# Mutations in a minibinder against a Bacteroidota glutamyl-tRNA amidotransferase

The target was a glutamyl-tRNA amidotransferase from Bacteroidota, and the sequence used may represent one domain of it. The binding site was mostly helical, with hydrophobic patches set among charged side chains.

Target sequence: MSLKDKINEDIKKAMLSKDKVSLEALRAIKSALLLAETDKNATEIDPLMEIKILQKLVKQRVESAEIYKNQNRKDLYETEILQIQVIEKYLPEKMDDNQLKEFLINIIKQENATSIKDMGKVMAIASKELSGKADGKRISDILKQILGN

Starting binder, 84 residues: DEEEFDEEAVADLEAMVKEEARRIARRRGIPPDKFVVRLRFDIENKKLEIGMFHGETSEPFRPSKRFRKYLKKFAPNVDVKFVQ

At the start, the binder's first helix lay against target residues from Arg27 to Leu35 and reached across to Gln60, Arg61, Glu63 and Glu80. The following loop met target Ile67, Tyr68 and Arg73, while the second helix faced target Leu34, Leu35, Thr38, Asp39 and Asn41.

Each trial mutated the best design so far, called the parent, and was compared with it. All structures and changes in binding came from computation rather than experiment.

## Trial 1: p.Asp12Ser/p.Tyr70Trp

The pair p.Asp12Ser/p.Tyr70Trp was predicted to impair binding and was not kept. Binder Asp12 had formed a salt bridge with target Lys30 and touched Leu34, while binder Tyr70 had rested on target Leu35 and hydrogen-bonded to Asp39. The binder adopted a different pose, in which neither new residue held a steady contact. Serine lacks the charge to pair with lysine, but either mutation could have been responsible.

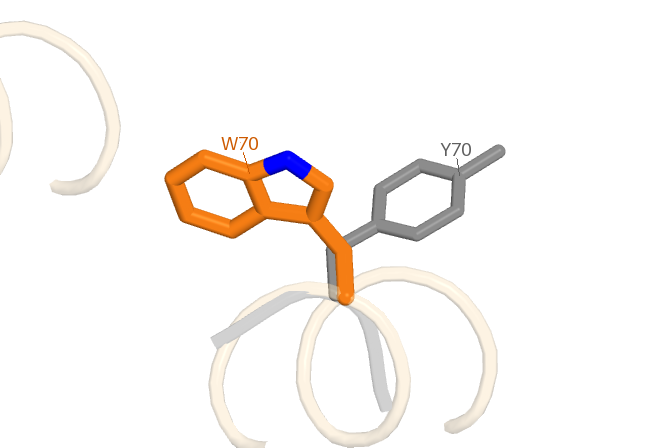
The p.Tyr70Trp site with the parent laid onto the new pose, old side chain in gray and new in orange; target residues, blue in close-ups, are too distant to appear here. In every panel, a dashed line is a polar contact in that particular model; the text follows the consensus of the predictions, so the two can differ.

## Trial 2: p.Lys73Tyr

With p.Lys73Tyr, predicted affinity decreased, so the parent stayed. Lys73, in the binder's second helix, had hydrogen-bonded to target Asn41 and the backbone of Thr38. Tyrosine only leaned against Thr38. The salt bridge from binder Glu8 to target Lys30 also disappeared, so the cost may have arisen away from the mutation.

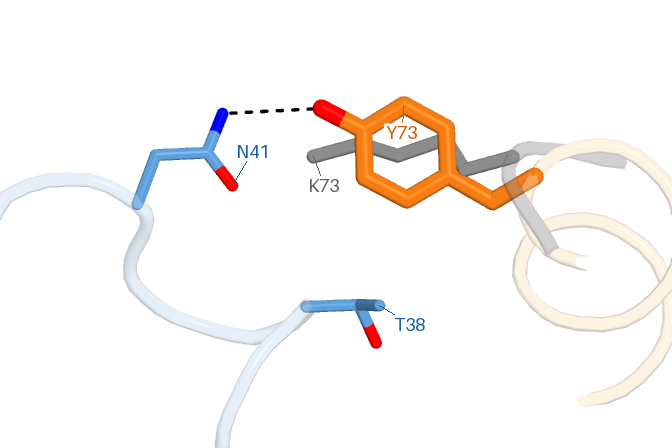
Binder mutation p.Lys73Tyr beside target Thr38 and Asn41.

## Trial 3: p.Asp12Asn/p.Arg22Met

Predicted binding was greatly reduced by p.Asp12Asn/p.Arg22Met, and both were discarded. In the parent's first helix, Asp12 had paired with target Lys30, and Arg22 with target Glu80. The variant could not be placed reliably, leaving its contacts unknown. Removing two complementary charges was a plausible cause, though their shares could not be separated.

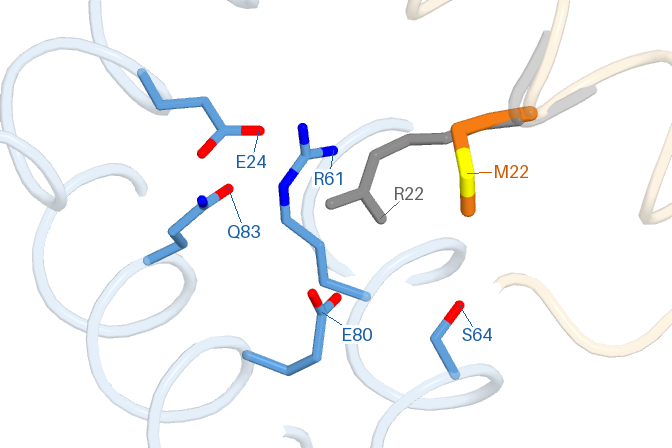
The p.Arg22Met site with the variant laid onto the parent's pose, near target Glu24, Arg61, Ser64, Glu80 and Gln83.

## Trial 4: p.Arg26Ile

The mutation p.Arg26Ile was predicted to improve binding, and this variant became the parent. Arg26, in the binder's first helix, had touched target Gln60 and formed a salt bridge with Glu63. Isoleucine packed against both. Binder Arg22 also gained a hydrogen bond to target Ser64, and binder Pro31 met target Ile67 and Gln71. The compact side chain may have let this region settle more snugly, outweighing the lost charge pair.

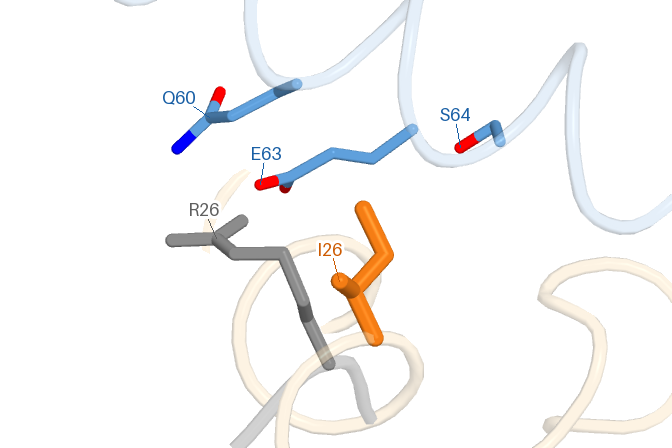
Binder mutation p.Arg26Ile with target Gln60, Glu63 and Ser64.

## Trial 5: p.Glu19Met/p.Arg22Lys

Predicted affinity decreased sharply with p.Glu19Met/p.Arg22Lys, which was rejected. Glu19, in the binder's first helix, had touched target Ala28 and formed a salt bridge with Arg61; methionine lay against target Ser31, Ala32 and Leu35 instead. Binder Lys22 preserved arginine's contacts with target Arg61, Ser64 and Glu80. The lost salt bridge was therefore the likelier cause, although neither mutation was tested alone.

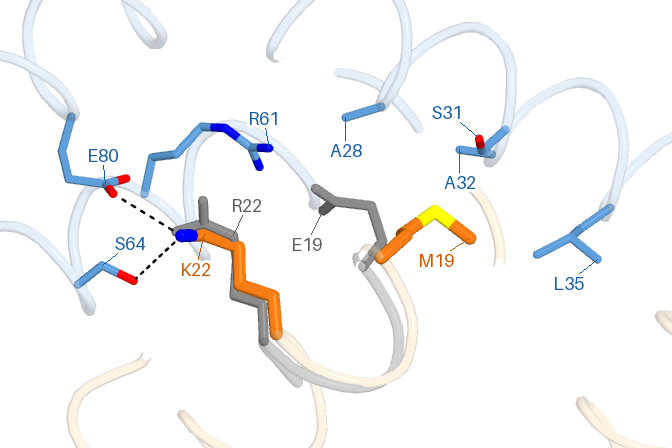
The pair p.Glu19Met/p.Arg22Lys among target Ala28, Ser31, Ala32, Leu35, Arg61, Ser64 and Glu80.

## Trial 6: p.Met16Ala/p.Tyr70Glu

Together, p.Met16Ala/p.Tyr70Glu were predicted to impair binding severely and were dropped. Binder Met16 had covered target Ser31, Leu34 and Leu35, and binder Tyr70 had hydrogen-bonded to target Asp39. No dependable pose emerged for the variant. Alanine would leave the leucines less covered, and glutamate could repel Asp39; either or both might explain the result.

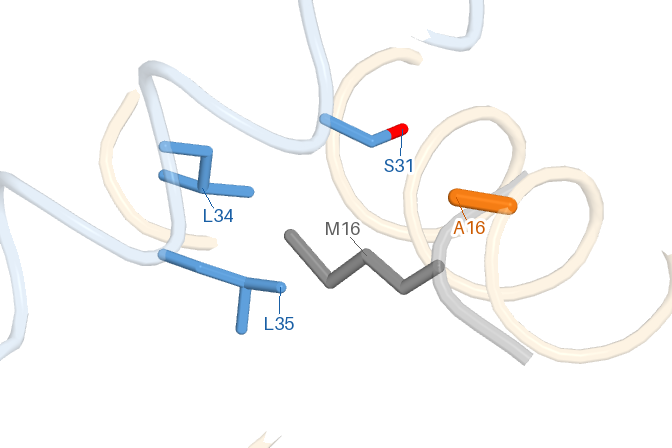
Binder mutation p.Met16Ala facing target Ser31, Leu34 and Leu35.

## Trial 7: p.Glu8Phe

After p.Glu8Phe, predicted binding was reduced, and the parent was retained. Glu8, in the binder's first helix, had formed a salt bridge with target Lys30, whereas phenylalanine found no lasting partner. Binder Tyr70 also lost its hydrogen bond to target Asp39. The aromatic ring apparently offered nothing to replace these polar interactions.

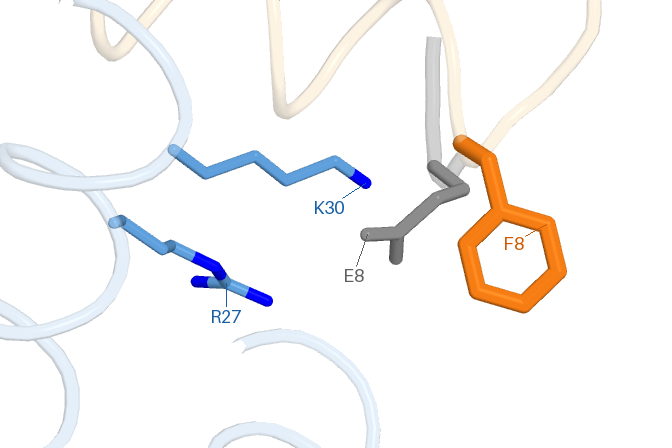
Binder mutation p.Glu8Phe near target Arg27 and Lys30.

## Trial 8: p.Glu44Lys

The charge reversal p.Glu44Lys left predicted binding essentially unchanged and was not adopted. Neither side chain at this binder loop position engaged the target steadily, which probably explained the tolerance.

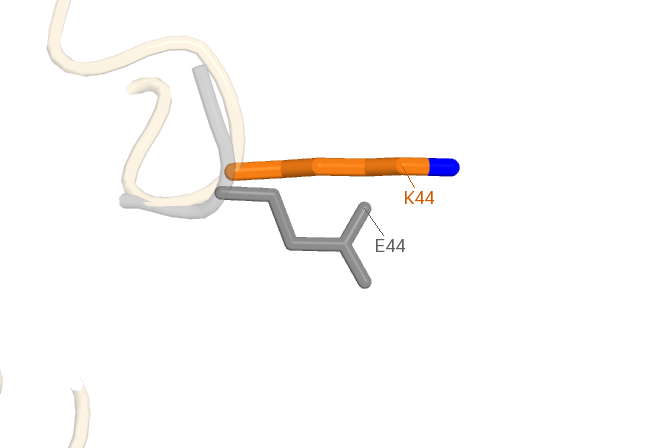
Binder mutation p.Glu44Lys, with no target residue near enough to draw.

## Trial 9: p.Glu19Asp

The substitution p.Glu19Asp was predicted to impair binding, so glutamate stayed. Aspartate only grazed target Ala28, Arg61 and their neighbors, and the salt bridge to Arg61 was gone. It carries the same charge on a side chain one carbon shorter, suggesting that this position depended on reach.

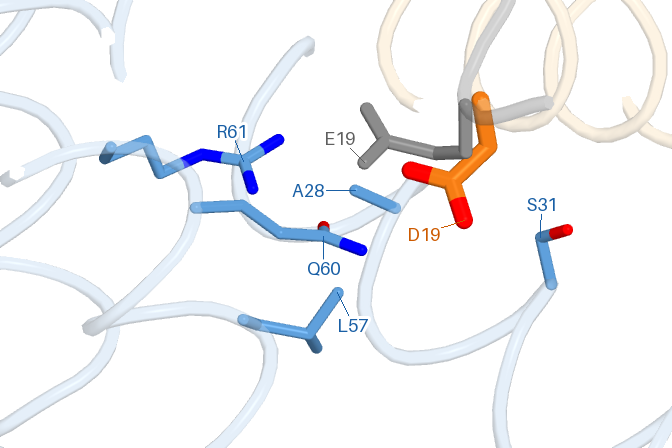
Binder mutation p.Glu19Asp with target Ala28, Ser31, Leu57, Gln60 and Arg61.

## Trial 10: p.Arg68Gln

Predicted affinity stayed about the same with p.Arg68Gln, and the parent was kept. Although this position belonged to the binder's second helix, neither arginine nor glutamine made a persistent target contact.

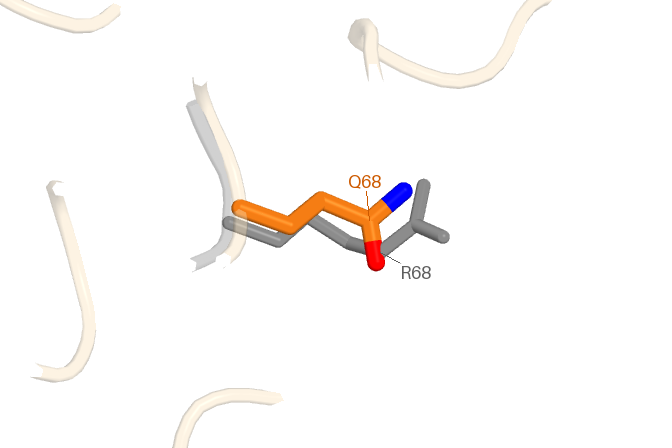
Binder mutation p.Arg68Gln, with no target residue within drawing distance.

## Trial 11: p.Pro31Gly/p.Phe74Tyr

With p.Pro31Gly/p.Phe74Tyr, predicted affinity increased, and both mutations were carried forward. In the binder's loop, glycine gave up most of proline's contact with target Ile67 and Gln71. Binder Ile26 and Pro32 now reached target Ser64, while binder Asp33 traded its salt bridge with target Arg73 for a hydrogen bond to Tyr68. In the second helix, binder Tyr74 touched target Leu34 and Thr38 as phenylalanine had. Glycine's flexibility may have let the loop fit better, but neither mutation could be credited alone.

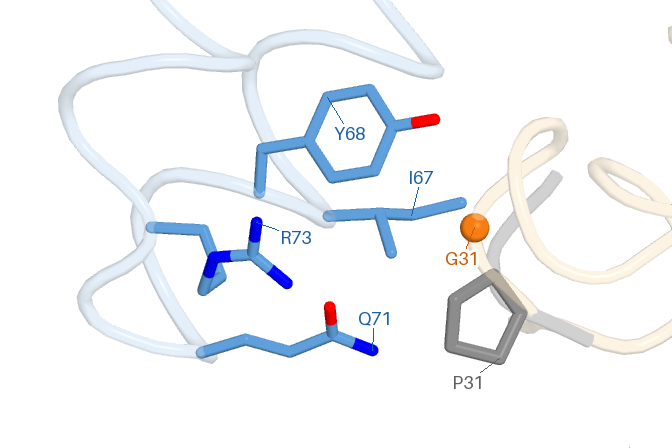
Binder mutation p.Pro31Gly beside target Ile67, Tyr68, Gln71 and Arg73.

## Trial 12: p.Glu19Phe

Introducing p.Glu19Phe greatly reduced predicted binding, and the variant was set aside. The ring packed against target Ser31, Ala32, Leu35 and Leu57, and binder Phe67 and Tyr70 gained contact with target Leu35. However, the salt bridge to target Arg61 vanished, and binder Met16 lost touch with target Leu34. As with methionine here, added hydrophobic contact seemed a poor substitute for the charge pair.

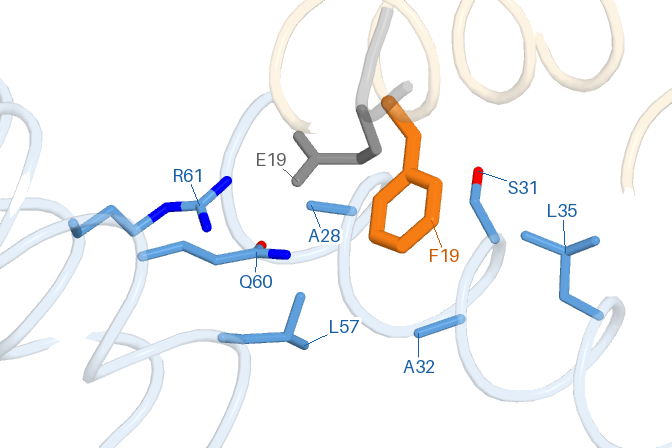
Binder mutation p.Glu19Phe among target Ser31, Ala32, Leu35, Leu57 and Arg61.

## Trial 13: p.Gly31Arg

The loop mutation p.Gly31Arg was predicted to impair binding and was not retained. Where glycine had only brushed the target, arginine hydrogen-bonded to target Gln71 but brought a positive charge near target Arg73. Binder Ile26 and Pro32 lost their contacts with target Ser64, and binder Arg22 lost a salt bridge to target Glu24. Repulsion or a less adaptable loop may have outweighed the new bond.

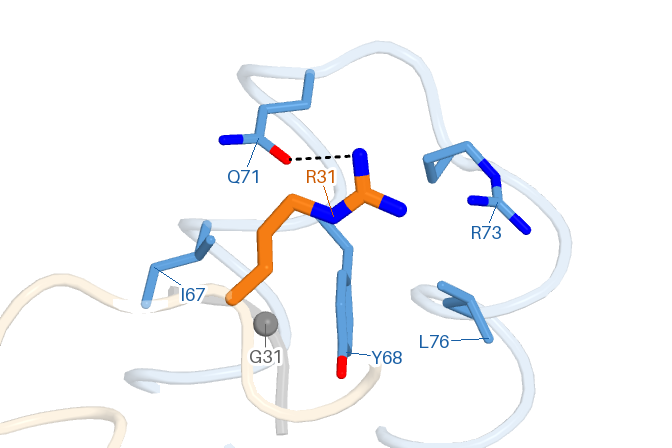
Binder mutation p.Gly31Arg near target Ile67, Tyr68, Gln71, Arg73 and Leu76.

## Trial 14: p.Tyr70Arg

Predicted binding was improved by p.Tyr70Arg, which entered the parent. Tyrosine had hydrogen-bonded to target Asp39; arginine formed a salt bridge with it and also lay against target Leu35. A long aliphatic stem with a positive tip appeared well suited to a leucine beside an acid.

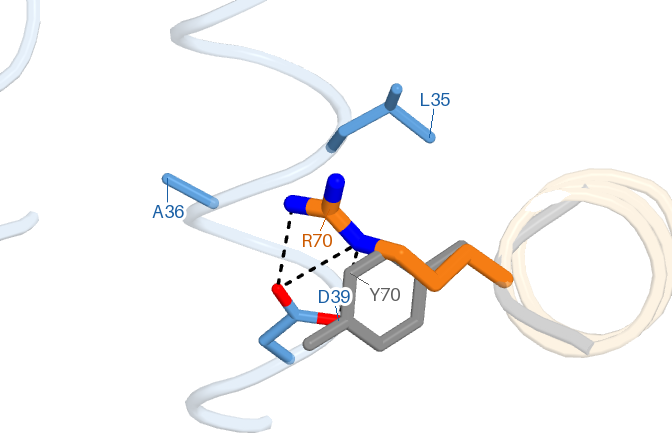
Binder mutation p.Tyr70Arg with target Leu35, Ala36 and Asp39.

## Trial 15: p.Lys73Glu

With p.Lys73Glu, predicted binding was about unchanged, and lysine was retained. Glutamate lost the hydrogen bonds to target Thr38 and Asn41 and sat near the like charge of Asp39. The contacts did not explain this tolerance, which suggested that losing those bonds was not enough to account for trial 2.

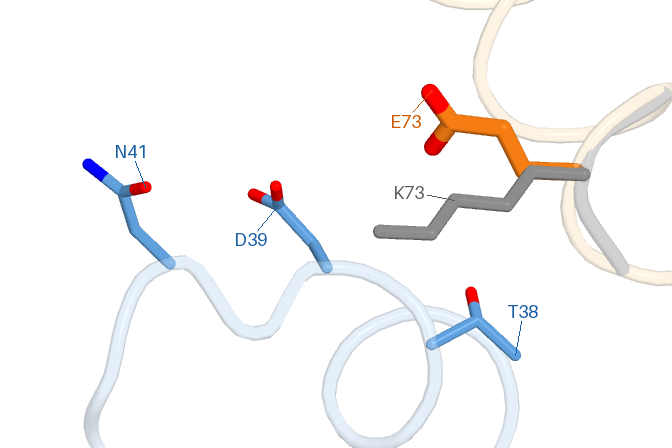
Binder mutation p.Lys73Glu beside target Thr38, Asp39 and Asn41.

## Trial 16: p.Arg70Tyr/p.Tyr74Trp

Predicted affinity decreased with p.Arg70Tyr/p.Tyr74Trp, so neither was kept. Binder Tyr70 touched target Leu35 and Asp39 without arginine's salt bridge. Binder Trp74 only skimmed target Leu34, where tyrosine had packed, and binder Lys73 lost its hydrogen bond to target Asn41. Reversing trial 14 probably contributed, and the larger tryptophan may also have fitted poorly.

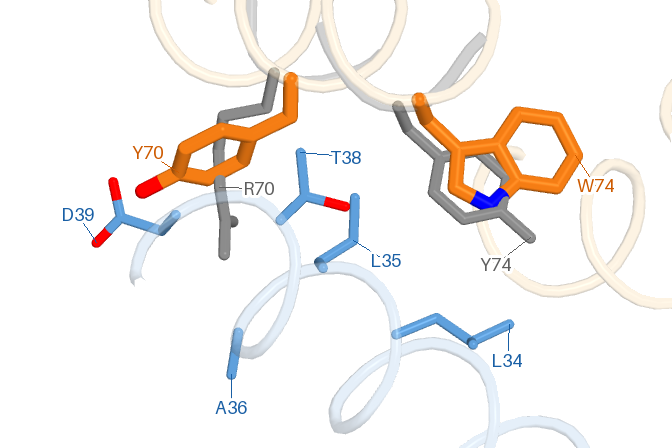
The pair p.Arg70Tyr/p.Tyr74Trp facing target Leu34, Leu35, Ala36, Thr38 and Asp39.

## The resulting design

The best design came from trial 14 and carried p.Arg26Ile/p.Pro31Gly/p.Tyr70Arg/p.Phe74Tyr. Its interface was modelled with confidence, and its predicted binding was greatly improved over the start.

Final binder: DEEEFDEEAVADLEAMVKEEARRIAIRRGIGPDKFVVRLRFDIENKKLEIGMFHGETSEPFRPSKRFRKRLKKYAPNVDVKFVQ

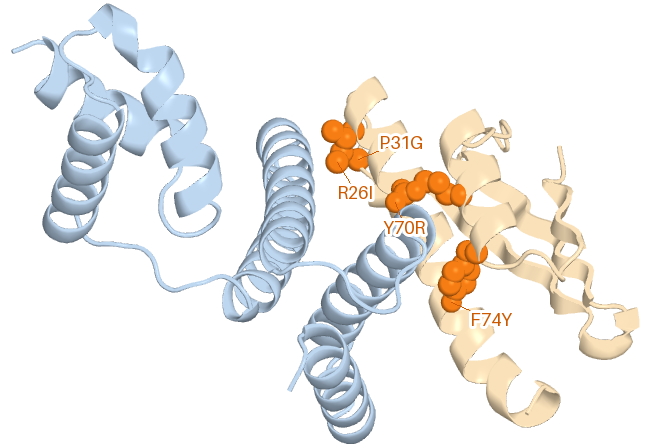
The whole final complex, with the target pale blue, the binder pale orange and side chains that differ from the start as orange spheres.

## What the predictions favored

Along the binder's first helix, the predictions favored complementary charges: Glu8 and Asp12 for target Lys30, Glu19 for target Arg61, and Arg22 for target Glu24 and Glu80. The evidence was clearest for binder Glu19, where both length and charge appeared to matter. Binder Met16 supplied hydrophobic cover for target Leu34 and Leu35, although it, like Asp12 and Arg22, was changed only in double mutants.

Elsewhere on the binder, they favored compact, hydrophobic Ile26 against target Gln60 and Glu63, and long, positive Arg70 across target Leu35 and Asp39. Flexible Gly31 and aromatic Tyr74 in the binder were supported as a pair. Binder positions 44 and 68 tolerated the changes tried, while position 73 accepted glutamate but not tyrosine.

The predictions argued against shortening binder Glu19, replacing Glu8 or Glu19 with hydrophobic residues, and placing arginine at binder position 31, close to target Arg73.